# Substitutions in a nanobody against an actinomycete SCP domain

The target is an SCP domain-containing protein from Actinomycetes: MNSQRSKAGCRAVRANSALQTAAQRHSADMAAKDYFSHTSKDGRTFADRIRAAGYRGSTIGENIAAGQSTASAVMRSWMASSGHRANILNCSFTALGVGHATGGSYGHYWTQDFGG

The starting binder is a nanobody (VHH) of 123 residues: EVKLVESGGGLVQPGGSLRLSCAASGGTFSTDIMGWYRQTPGKQRDLVADIGSGGDTDYGDSVKGRFTISRDNTKNTVYLQMNSLKPEDTAVYYCARYAVVEGGGSAIARMYWGQGTQVTVSS

Predicted complex (target, then binder):
Amino acid sequence: MNSQRSKAGCRAVRANSALQTAAQRHSADMAAKDYFSHTSKDGRTFADRIRAAGYRGSTIGENIAAGQSTASAVMRSWMASSGHRANILNCSFTALGVGHATGGSYGHYWTQDFGG
Amino acid sequence: EVKLVESGGGLVQPGGSLRLSCAASGGTFSTDIMGWYRQTPGKQRDLVADIGSGGDTDYGDSVKGRFTISRDNTKNTVYLQMNSLKPEDTAVYYCARYAVVEGGGSAIARMYWGQGTQVTVSS
């Protein structure tokens, strides 16, 4: 990820434990309850989840994907999608958390949570 | 376009009360996190209170028990009831909104700010 950001002129993102917690919880929830959405089945938005994990920033973002079995495969898919790529290349972000869980109908669920 | 309009600030004696209002337009208010921050000269903005889309609240330590945040999703408005005001509560109070945009497996939320309203607590 950070090499792609460097090519776009952005600073590298750094791992953040609160974003990591939020991202992992969401991937696990999607896998366990077999759904694919930025909105949890209890009605919480991605912003609510990040807030609950203790992260606050000026801008936050989220990418999700399902089905890809490796991190490199999911990264290729995200970079091929204009919406997902826009989050990855958003220079306002300085922090990142990543989640991955297995289960559900798609087999794999991935979450990137960004903060800036 | 997201807009935030604050009202309700002013001058009050110690021990008094004020109620701040912030009317929001644009986007979908009910999915957004709303909050109040305050700033004194030479300092960064500090969280006073925020309220999640589901209504759960959080408060800064210095205002717990004295301030109450609430939201009315039918009026797209967030309120801050400030009781037992102290001179140290003097600041510019800013409404803040995380406006959520989702689509196609990607989502973003940006913090938007109101213009600020002055609250002065002076004997």
């Amino acid at each position: 990820m950070n090499s792609q950001r460097s090519k776009a002129g952005c600073r590298a993102v750094r791992a953040n434990s609160a974003l990591q917690t939020a991202a992992q919880r969401h991937s696990a929830d999607m896998a366990a309850k077999d759904y694919f959405s930025h909105t949890s089945k209890d009605g919480r938005t991605f912003a609510d989840r990040i807030r609950a994990a203790g992260y606050r920033g000026s801008t936050i973002g989220e990418n999700i994907a399902a089905g890809q079995s490796t991190a490199s495969a999911v990264m290729r898919s995200w970079m091929a999608s204009s919406g997902h790529r826009a989050n990855i290349l958003n220079c306002s972000f300085t922090a990142l958390g990543v989640g991955h869980a297995t289960g559900g109908s798609y087999g794999h669920y991935w979450t990137q949570d960004f903060g800036g | 376009e997201v807009k935030l309009v604050e009202s309700g600030g002013g001058l009050v004696q110690p021990g008094g009360s004020l109620r701040l209002s912030c009317a929001a337009s644009g986007g979908t208010f009910s999915t957004d996190i709303m909050g109040w921050y305050r700033q004194t000269p030479g300092k960064q903005r500090d969280l006073v209170a925020d309220i999640g889309s589901g209504g759960d609240t959080d408060y800064g330590d210095s205002v717990k028990g004295r301030f109450t945040i609430s939201r009315d999703n039918t009026k797209n408005t967030v309120y801050l009831q400030m009781n037992s005001l102290k001179p140290e509560d003097t600041a510019v109070y800013y409404c803040a909104r995380y406006a959520v945009v989702e689509g196609g497996g990607s989502a973003i939320a940006r913090m938007y700010w109101g213009q600020g309203t002055q609250v002065t607590v002076s004997s």

The site has two adjoining parts. Binder CDR3 pairs with the target backbone between Ser58 and Ile64, covers hydrophobic Phe46 and Ile60, and reaches His38 and His84. CDR1 and CDR2 face a charged patch formed by target Asp48 and Arg51, on a helix, and Arg56, in a loop.

All structures and binding outcomes here come from computation, and none is measured. Numbering runs sequentially along each chain and follows no antibody scheme. Each round alters the parent, meaning the best binder so far, and is compared with it.

## Round 1: p.Met111Gln

In CDR3, Met111 rests against target Ser58, and their backbones share a hydrogen bond. Judged against the parent, p.Met111Gln confers essentially no change in predicted binding and is not kept. Glutamine preserves both interactions, which suggests that the backbone pairing matters more here than the choice between these side chains.

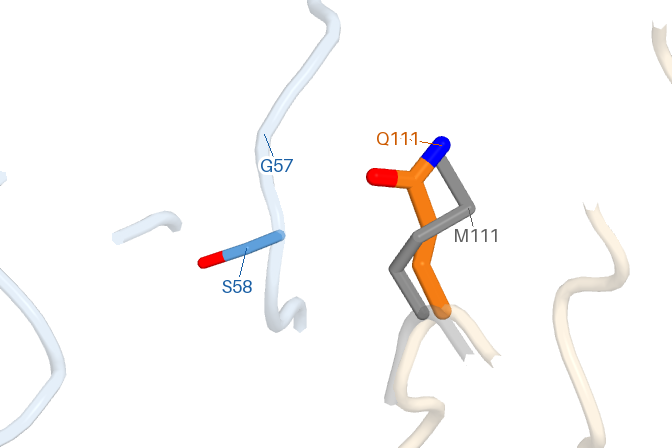
The p.Met111Gln substitution beside target Gly57 and Ser58, with the old side chain in gray, the new one in orange and target residues in blue. Throughout, dashed lines are the polar contacts of just the one model drawn; a bond that most other predictions lack is treated as absent in the text.

## Round 2: p.Gly104Arg

Gly104, in CDR3, hydrogen-bonds through its backbone to target His84. In the modelled complex, p.Gly104Arg is an affinity-enhancing change, and the variant becomes the parent. Arginine only grazes His84 and the hydrogen bond is gone, so the contacts do not explain the gain.

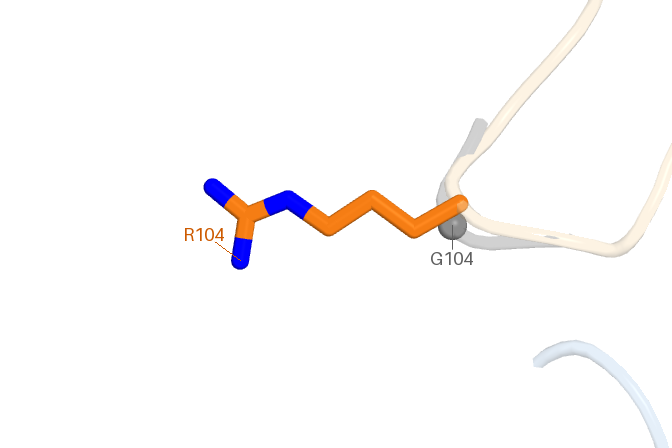
The p.Gly104Arg substitution, with no target residue near enough to be drawn.

## Round 3: p.Ile33Asn and p.Ser53Lys

Ile33 in CDR1 lies against target Ala47 and Arg51, while Ser53 in CDR2 hydrogen-bonds to target Asp48 through both backbone and side chain. The variant is predicted to bind far less strongly than the parent, which stays. It cannot be placed reliably on the target. Lost hydrophobic packing or crowding by the long lysine could be responsible, but the pair does not separate them.

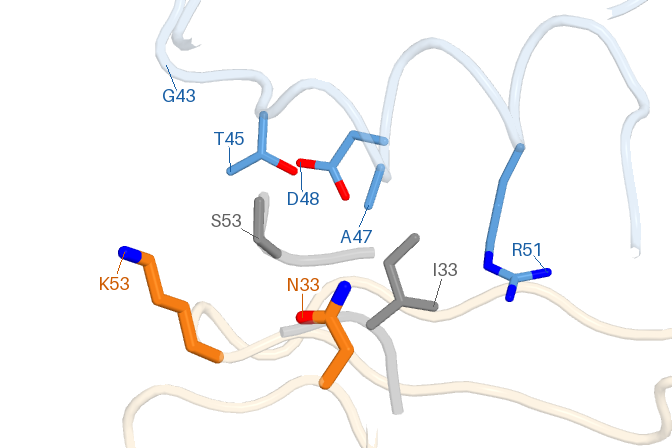
Substitutions p.Ile33Asn and p.Ser53Lys with target Gly43, Thr45, Ala47, Asp48 and Arg51.

## Round 4: p.Asp50Tyr

Asp50, in CDR2, forms salt bridges with target Arg51 and Arg56. Relative to the parent, p.Asp50Tyr confers greatly diminished predicted binding and is dropped. No dependable arrangement of the complex emerges. A bulky, neutral ring probably cannot replace a compact carboxylate between the arginines.

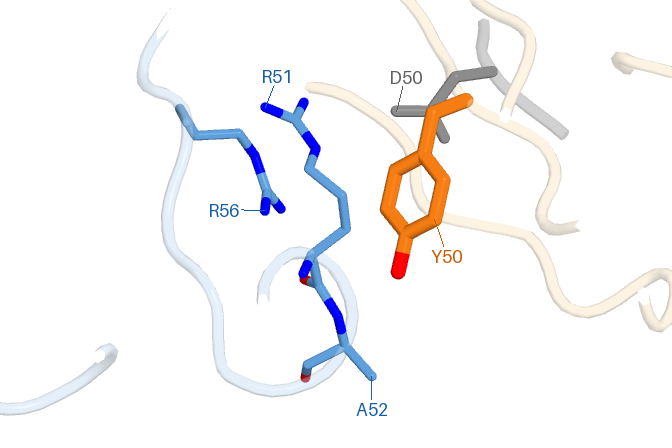
The p.Asp50Tyr substitution with target Arg51, Ala52 and Arg56.

## Round 5: p.Ile51Trp and p.Thr57Trp

Ile51 and Thr57, both in CDR2, have only marginal contact with target Arg51. Together the substitutions are computed to reduce affinity, and the parent stands. The tryptophans remain just as peripheral, while binder Tyr98 loses its packing against target Gly57 and binder Glu102 loses a hydrogen bond to target Thr39. The added bulk may shift how the nanobody sits without adding useful contact.

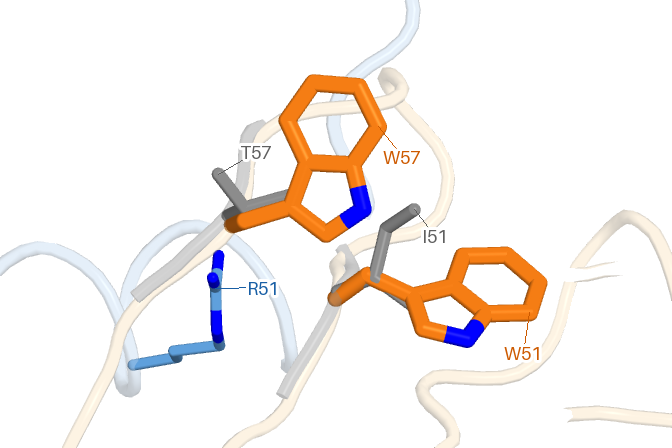
Substitutions p.Ile51Trp and p.Thr57Trp with target Arg51.

## Round 6: p.Ala109Trp

Ala109, in CDR3, nestles against target Phe46 and Ile60 and pairs with the Ile60 backbone. The tryptophan variant is expected to bind far more weakly than the parent and is set aside. Its position on the target is too uncertain to assign contacts. With the backbones so close, a space that suits a methyl group probably cannot hold an indole.

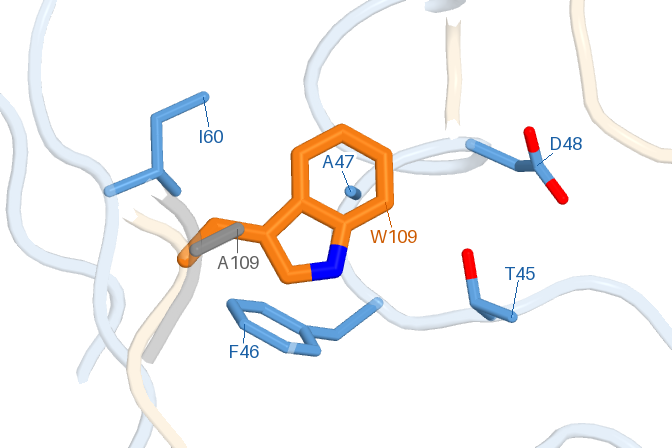
The p.Ala109Trp substitution with target Thr45, Phe46, Ala47, Asp48 and Ile60.

## Round 7: p.Tyr98Leu

Tyr98, in CDR3, contacts target Gly57 and Ile60 and hydrogen-bonds to the Gly57 backbone. Judged against the parent, p.Tyr98Leu confers greatly improved predicted binding, and it is carried forward with Arg104. Leucine keeps only the contact with Ile60. A medium-sized aliphatic side chain may fit this hydrophobic spot more easily than a rigid phenol, enough to outweigh the lost hydrogen bond, though the contacts alone do not account for so large a gain.

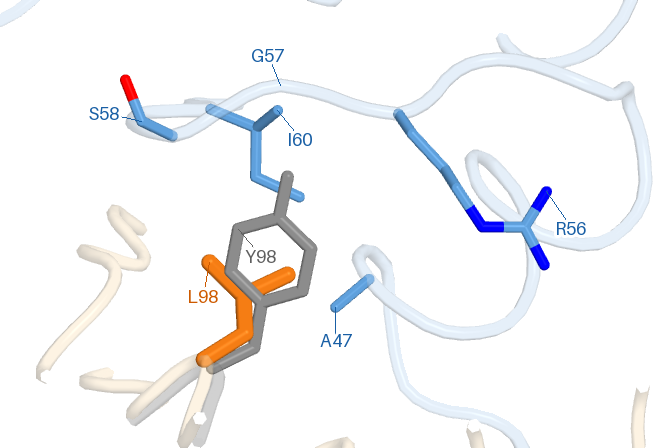
The p.Tyr98Leu substitution with target Ala47, Arg56, Gly57, Ser58 and Ile60.

## Round 8: p.Gly52Leu

Gly52, in CDR2, lies just within reach of target Asp48 and Arg51. In the modelled complex, p.Gly52Leu is an affinity-reducing change and is not kept. Leucine packs against both residues, but binder Asp56 loses its salt bridge and backbone hydrogen bond to Arg51. Filling the gap seems to displace polar interactions worth more than the new packing.

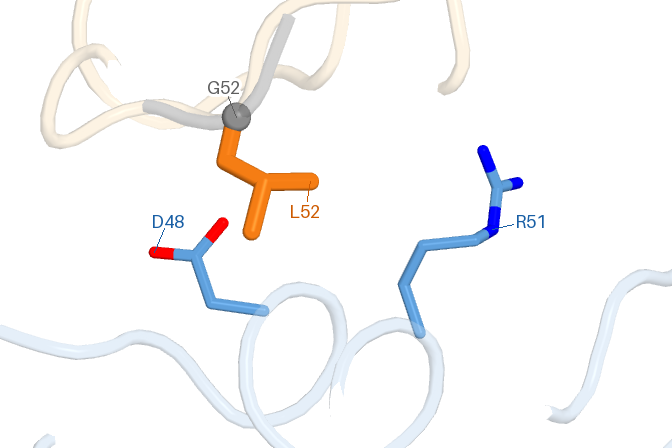
The p.Gly52Leu substitution with target Asp48 and Arg51.

## Round 9: p.Asp50Asn and p.Ile108Leu

Binder Asp50 bridges target Arg51 and Arg56, and Ile108 in CDR3 leans on target Thr59. The variant is predicted to bind far less strongly than the parent and is dropped. Asn50 has no lasting contact, and Leu108 lies against target Phe93 instead. Binder Asp56 also loses its bonds to Arg51, and binder Leu98 leaves target Ile60. The missing charge is the likelier cause, in line with round 4, although neither substitution is tested alone.

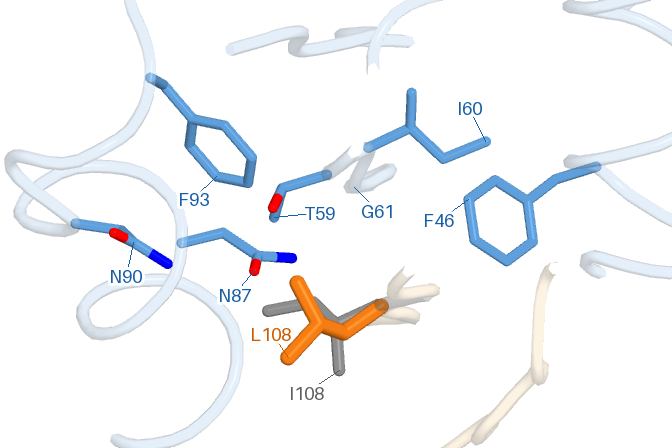
The p.Ile108Leu substitution among target residues including Thr59, Ile60, Asn87 and Phe93.

## Round 10: p.Gly52Arg

Binder Gly52 again starts in faint contact with target Asp48 and Arg51. Compared with the parent, p.Gly52Arg confers diminished predicted binding, so glycine stays. Arginine lies against Asp48 without forming a salt bridge. Binder Asp56 loses its bonds to Arg51, and binder Thr31 comes off target Thr45. Leucine and arginine disrupt the same Asp56 interactions, which points to size as the problem.

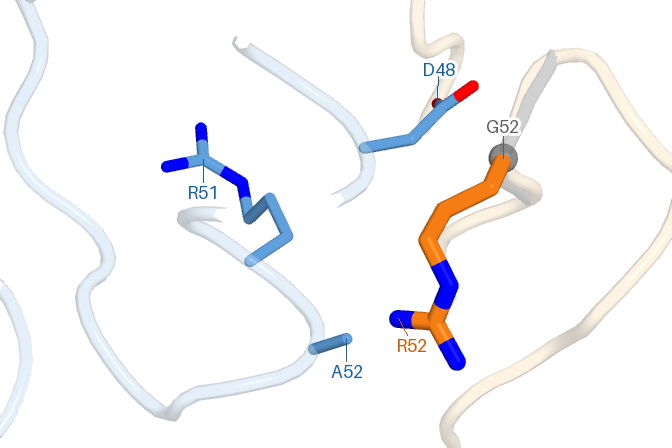
The p.Gly52Arg substitution with target Asp48, Arg51 and Ala52.

## Round 11: p.Asp58Ser

Asp58, in CDR2, makes a salt bridge with target Arg56. For the computed complex, p.Asp58Ser is roughly affinity-neutral, and the parent is unchanged. Serine hydrogen-bonds to the same arginine. A neutral polar partner appears sufficient, perhaps because binder Asp50 still supplies a countercharge.

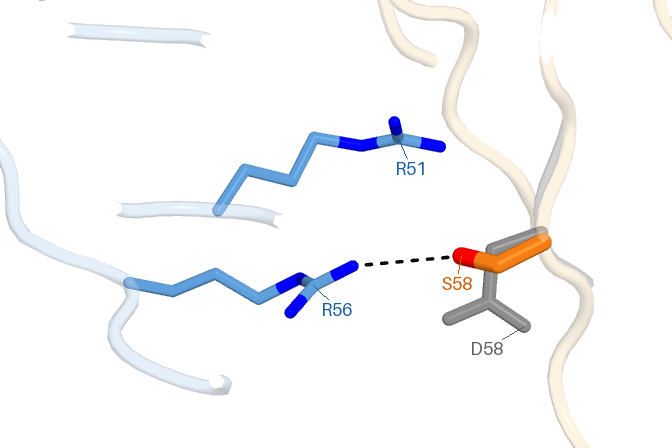
The p.Asp58Ser substitution with target Arg51 and Arg56.

## Round 12: p.Asp50Glu and p.Asp56Tyr

In CDR2, Asp50 pairs with target Arg51 and Arg56, while Asp56 holds Arg51 by a salt bridge and a backbone hydrogen bond. The variant is expected to bind less strongly than the parent and is not kept. Glu50 retains the salt bridges, but Tyr56 gives up Arg51 and merely brushes target Ala52. Binder Tyr37 gains a hydrogen bond to Arg56, and binder Thr31 loses target Thr45. Removing Asp56 plausibly explains the decline, though the longer glutamate may contribute.

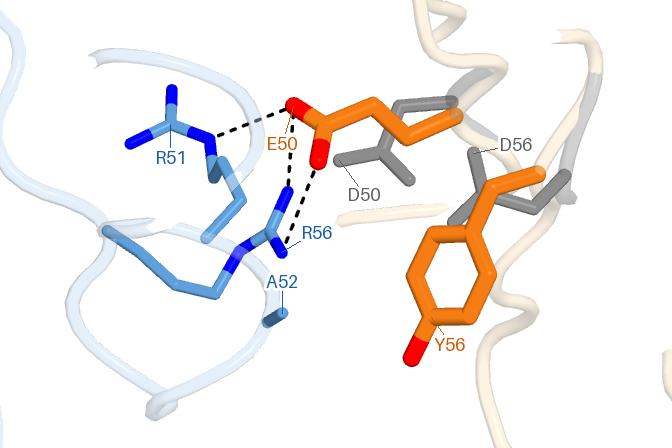
Substitutions p.Asp50Glu and p.Asp56Tyr with target Arg51, Ala52 and Arg56.

## Round 13: p.Ser53Asp

Binder Ser53 uses its hydroxyl and backbone to hydrogen-bond with target Asp48. Judged against the parent, p.Ser53Asp confers sharply diminished predicted binding, so serine stays. The aspartate hydrogen-bonds to target Thr45 instead, but its charge remains close to Asp48. Binder Asp56 trades target Arg51 for Arg44 and also approaches Asp48. Replacing hydrogen bonds to a carboxylate with repulsion is the likely cost.

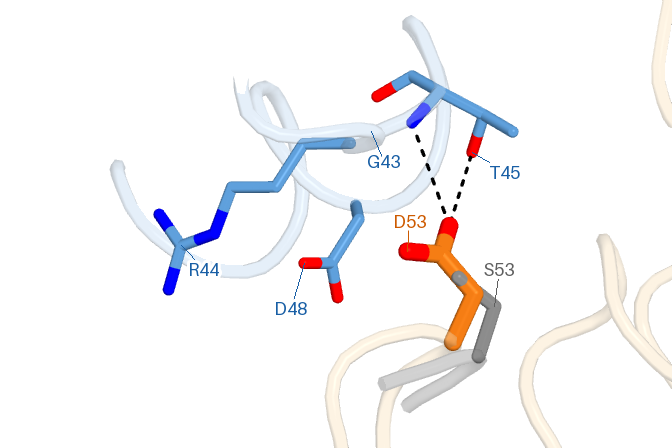
The p.Ser53Asp substitution with target Gly43, Arg44, Thr45 and Asp48.

## Round 14: p.Leu98Gly and p.Ser106Tyr

In CDR3, Leu98 touches target Ile60, while Ser106 lies against target Gly83 and His84 and bonds through its backbone to target His38. The pair is modelled as a strongly affinity-reducing change and is dropped. Tyr106 keeps the serine's contacts, whereas Gly98 holds none consistently. Binder Thr31, Glu102 and Ala109 lose interactions with target Thr45, Thr39 and Phe46, respectively. Removing the leucine may leave a cavity and loosen CDR3, but a cost from tyrosine cannot be excluded.

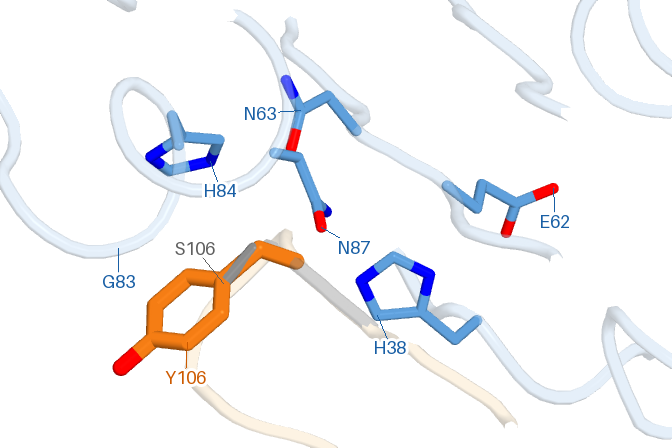
The p.Ser106Tyr substitution with target His38, Glu62, Asn63, Gly83, His84 and Asn87.

## Round 15: p.Thr31Ser and p.Gly54Val

Thr31 in CDR1 rests on target Thr45, and Gly54 in CDR2 has no persistent target contact. The variant is predicted to bind more strongly than the parent and replaces it. Ser31 hardly reaches Thr45, but Val54 packs against target Gly43 and Arg44. Binder Asp56 adds a salt bridge to Arg44, although it also comes near the like charge of target Asp48. The wider CDR2 contact may explain the gain, but the result belongs to the pair.

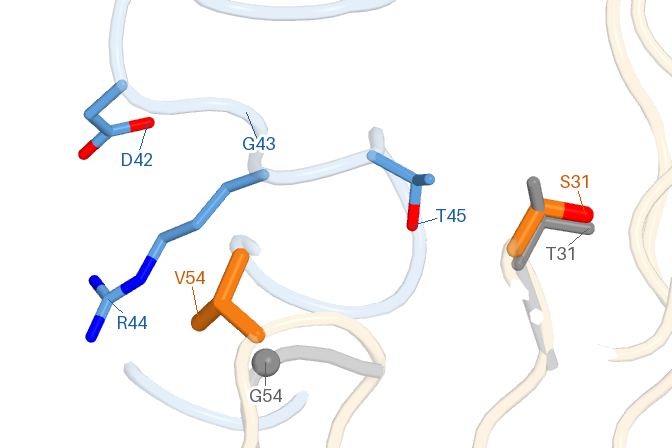
Substitutions p.Thr31Ser and p.Gly54Val with target Asp42, Gly43, Arg44 and Thr45.

## Round 16: p.Ser53Arg and p.Glu102Thr

Binder Ser53 hydrogen-bonds to target Asp48, while Glu102 in CDR3 lies against target His38 and bonds to target Thr39. Relative to the new parent, the substitutions confer diminished predicted binding and are not kept. Arg53 retains the backbone bond to Asp48, but its side chain bonds to the target Gly43 backbone and forms no salt bridge. Thr102 only skims target His38 and Phe46. Binder Ile33 gains contact with Asp48, while binder Val100 loses Phe46. Either substitution could be responsible, since each removes an existing hydrogen bond.

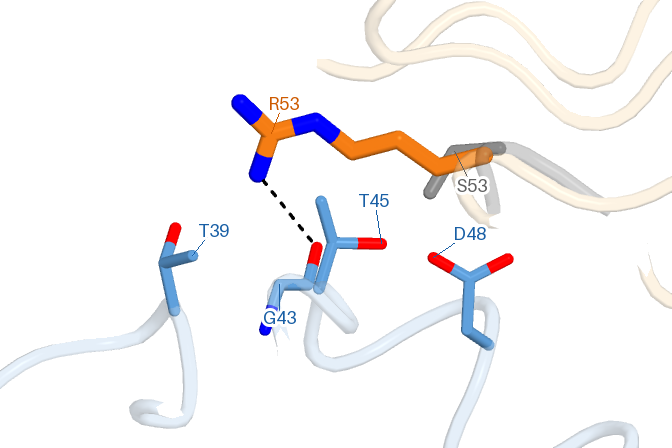
The p.Ser53Arg substitution with target Thr39, Gly43, Thr45 and Asp48.

## Round 17: p.Ser53Asp alongside Ser31 and Val54

Binder Ser53, now next to Val54, still hydrogen-bonds to target Asp48. In this modelled complex, p.Ser53Asp is a strongly affinity-reducing change, and the parent stands. Aspartate again bonds to target Thr45 and sits close to Asp48, now also touching target Arg44. Binder Ile33 gains contact with Asp48, and binder Ala109 loses target Phe46. The same result in different parents supports charge repulsion as the cause.

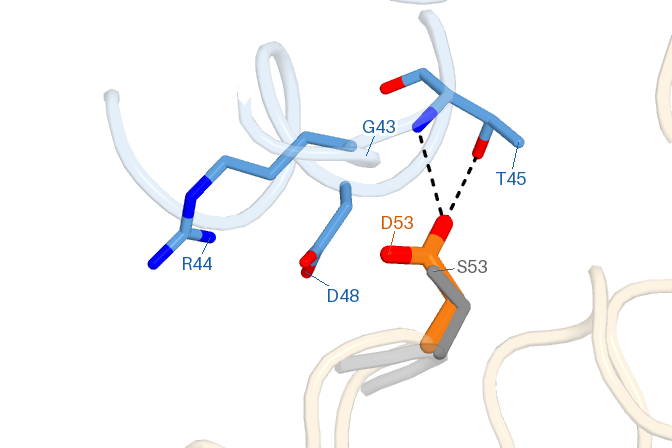
The p.Ser53Asp substitution with target Gly43, Arg44, Thr45 and Asp48.

## Round 18: p.Ser53Thr and p.Leu98Ile

Binder Ser53 bonds to target Asp48, and binder Leu98 sits against target Ile60. The variant is predicted to bind far less strongly than the parent and is dropped. Thr53 keeps the hydrogen bonds and presses on Asp48, as binder Ile33 now does, but Ile98 scarcely meets target Ala47 and Ile60. Binder Asp58 loses a salt bridge to target Arg51. Both substitutions add a branch next to the backbone, so one or both positions appear sensitive to shape even when the chemistry is conserved.

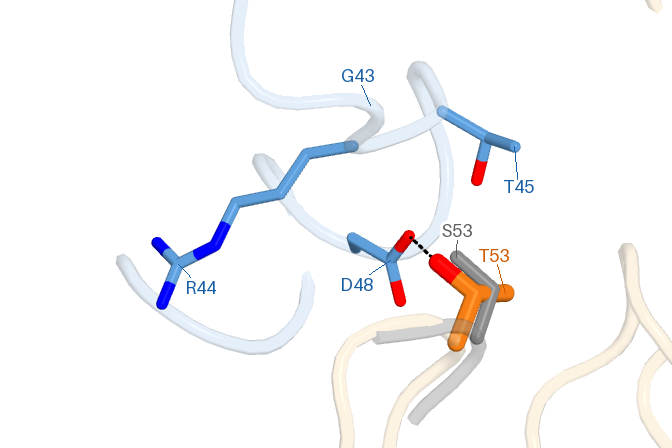
The p.Ser53Thr substitution with target Gly43, Arg44, Thr45 and Asp48.

## The design with p.Thr31Ser, p.Gly54Val, p.Tyr98Leu and p.Gly104Arg

The best design in the series is the round 15 variant. Its interface is modelled with confidence, and its predicted binding is far better than that of the starting binder.

Its sequence is: EVKLVESGGGLVQPGGSLRLSCAASGGTFSSDIMGWYRQTPGKQRDLVADIGSVGDTDYGDSVKGRFTISRDNTKNTVYLQMNSLKPEDTAVYYCARLAVVEGRGSAIARMYWGQGTQVTVSS

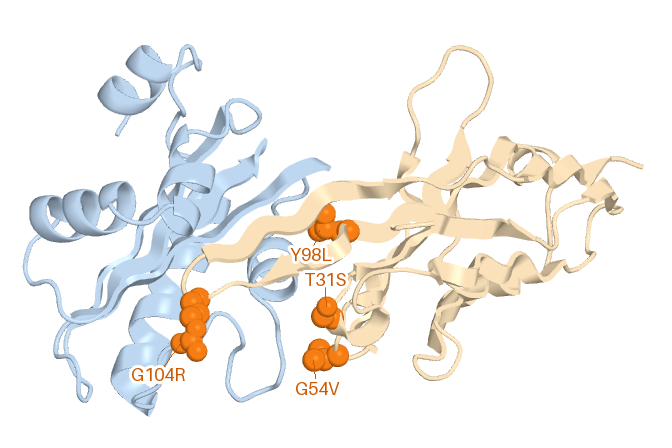
The whole complex, with the target in pale blue, the binder in pale orange and side chains that differ from the start as orange spheres.

## What this target wants from a binder

Along the target strand, the predictions favor a CDR3 that pairs backbone to backbone through Gly105, Ala107, Ala109 and Met111, with glutamine also tolerated at 111. Over target Phe46 and Ile60, they favor modest hydrophobic side chains: alanine over tryptophan at binder position 109, and leucine over tyrosine at 98. Glycine and isoleucine at 98 fare poorly, though only in paired substitutions. Arginine is preferred to glycine at 104 for reasons the contacts leave open.

At the charged patch, the predictions favor binder Asp50 facing target Arg51 and Arg56, and binder Asp56 holding Arg51. Binder position 58 can be acidic or serine. Opposite target Asp48, they favor glycine at binder position 52 and a small hydrogen-bond donor, serine, at 53. Binder Val54, tested only with Ser31, extends the interface to target Gly43 and Arg44.

The predictions argue against removing the charge at binder position 50, placing an acid at 53, or adding bulk at 52, at 109, or at 51 and 57 together. New packing is not expected to pay when it costs binder Asp56 its hold on target Arg51.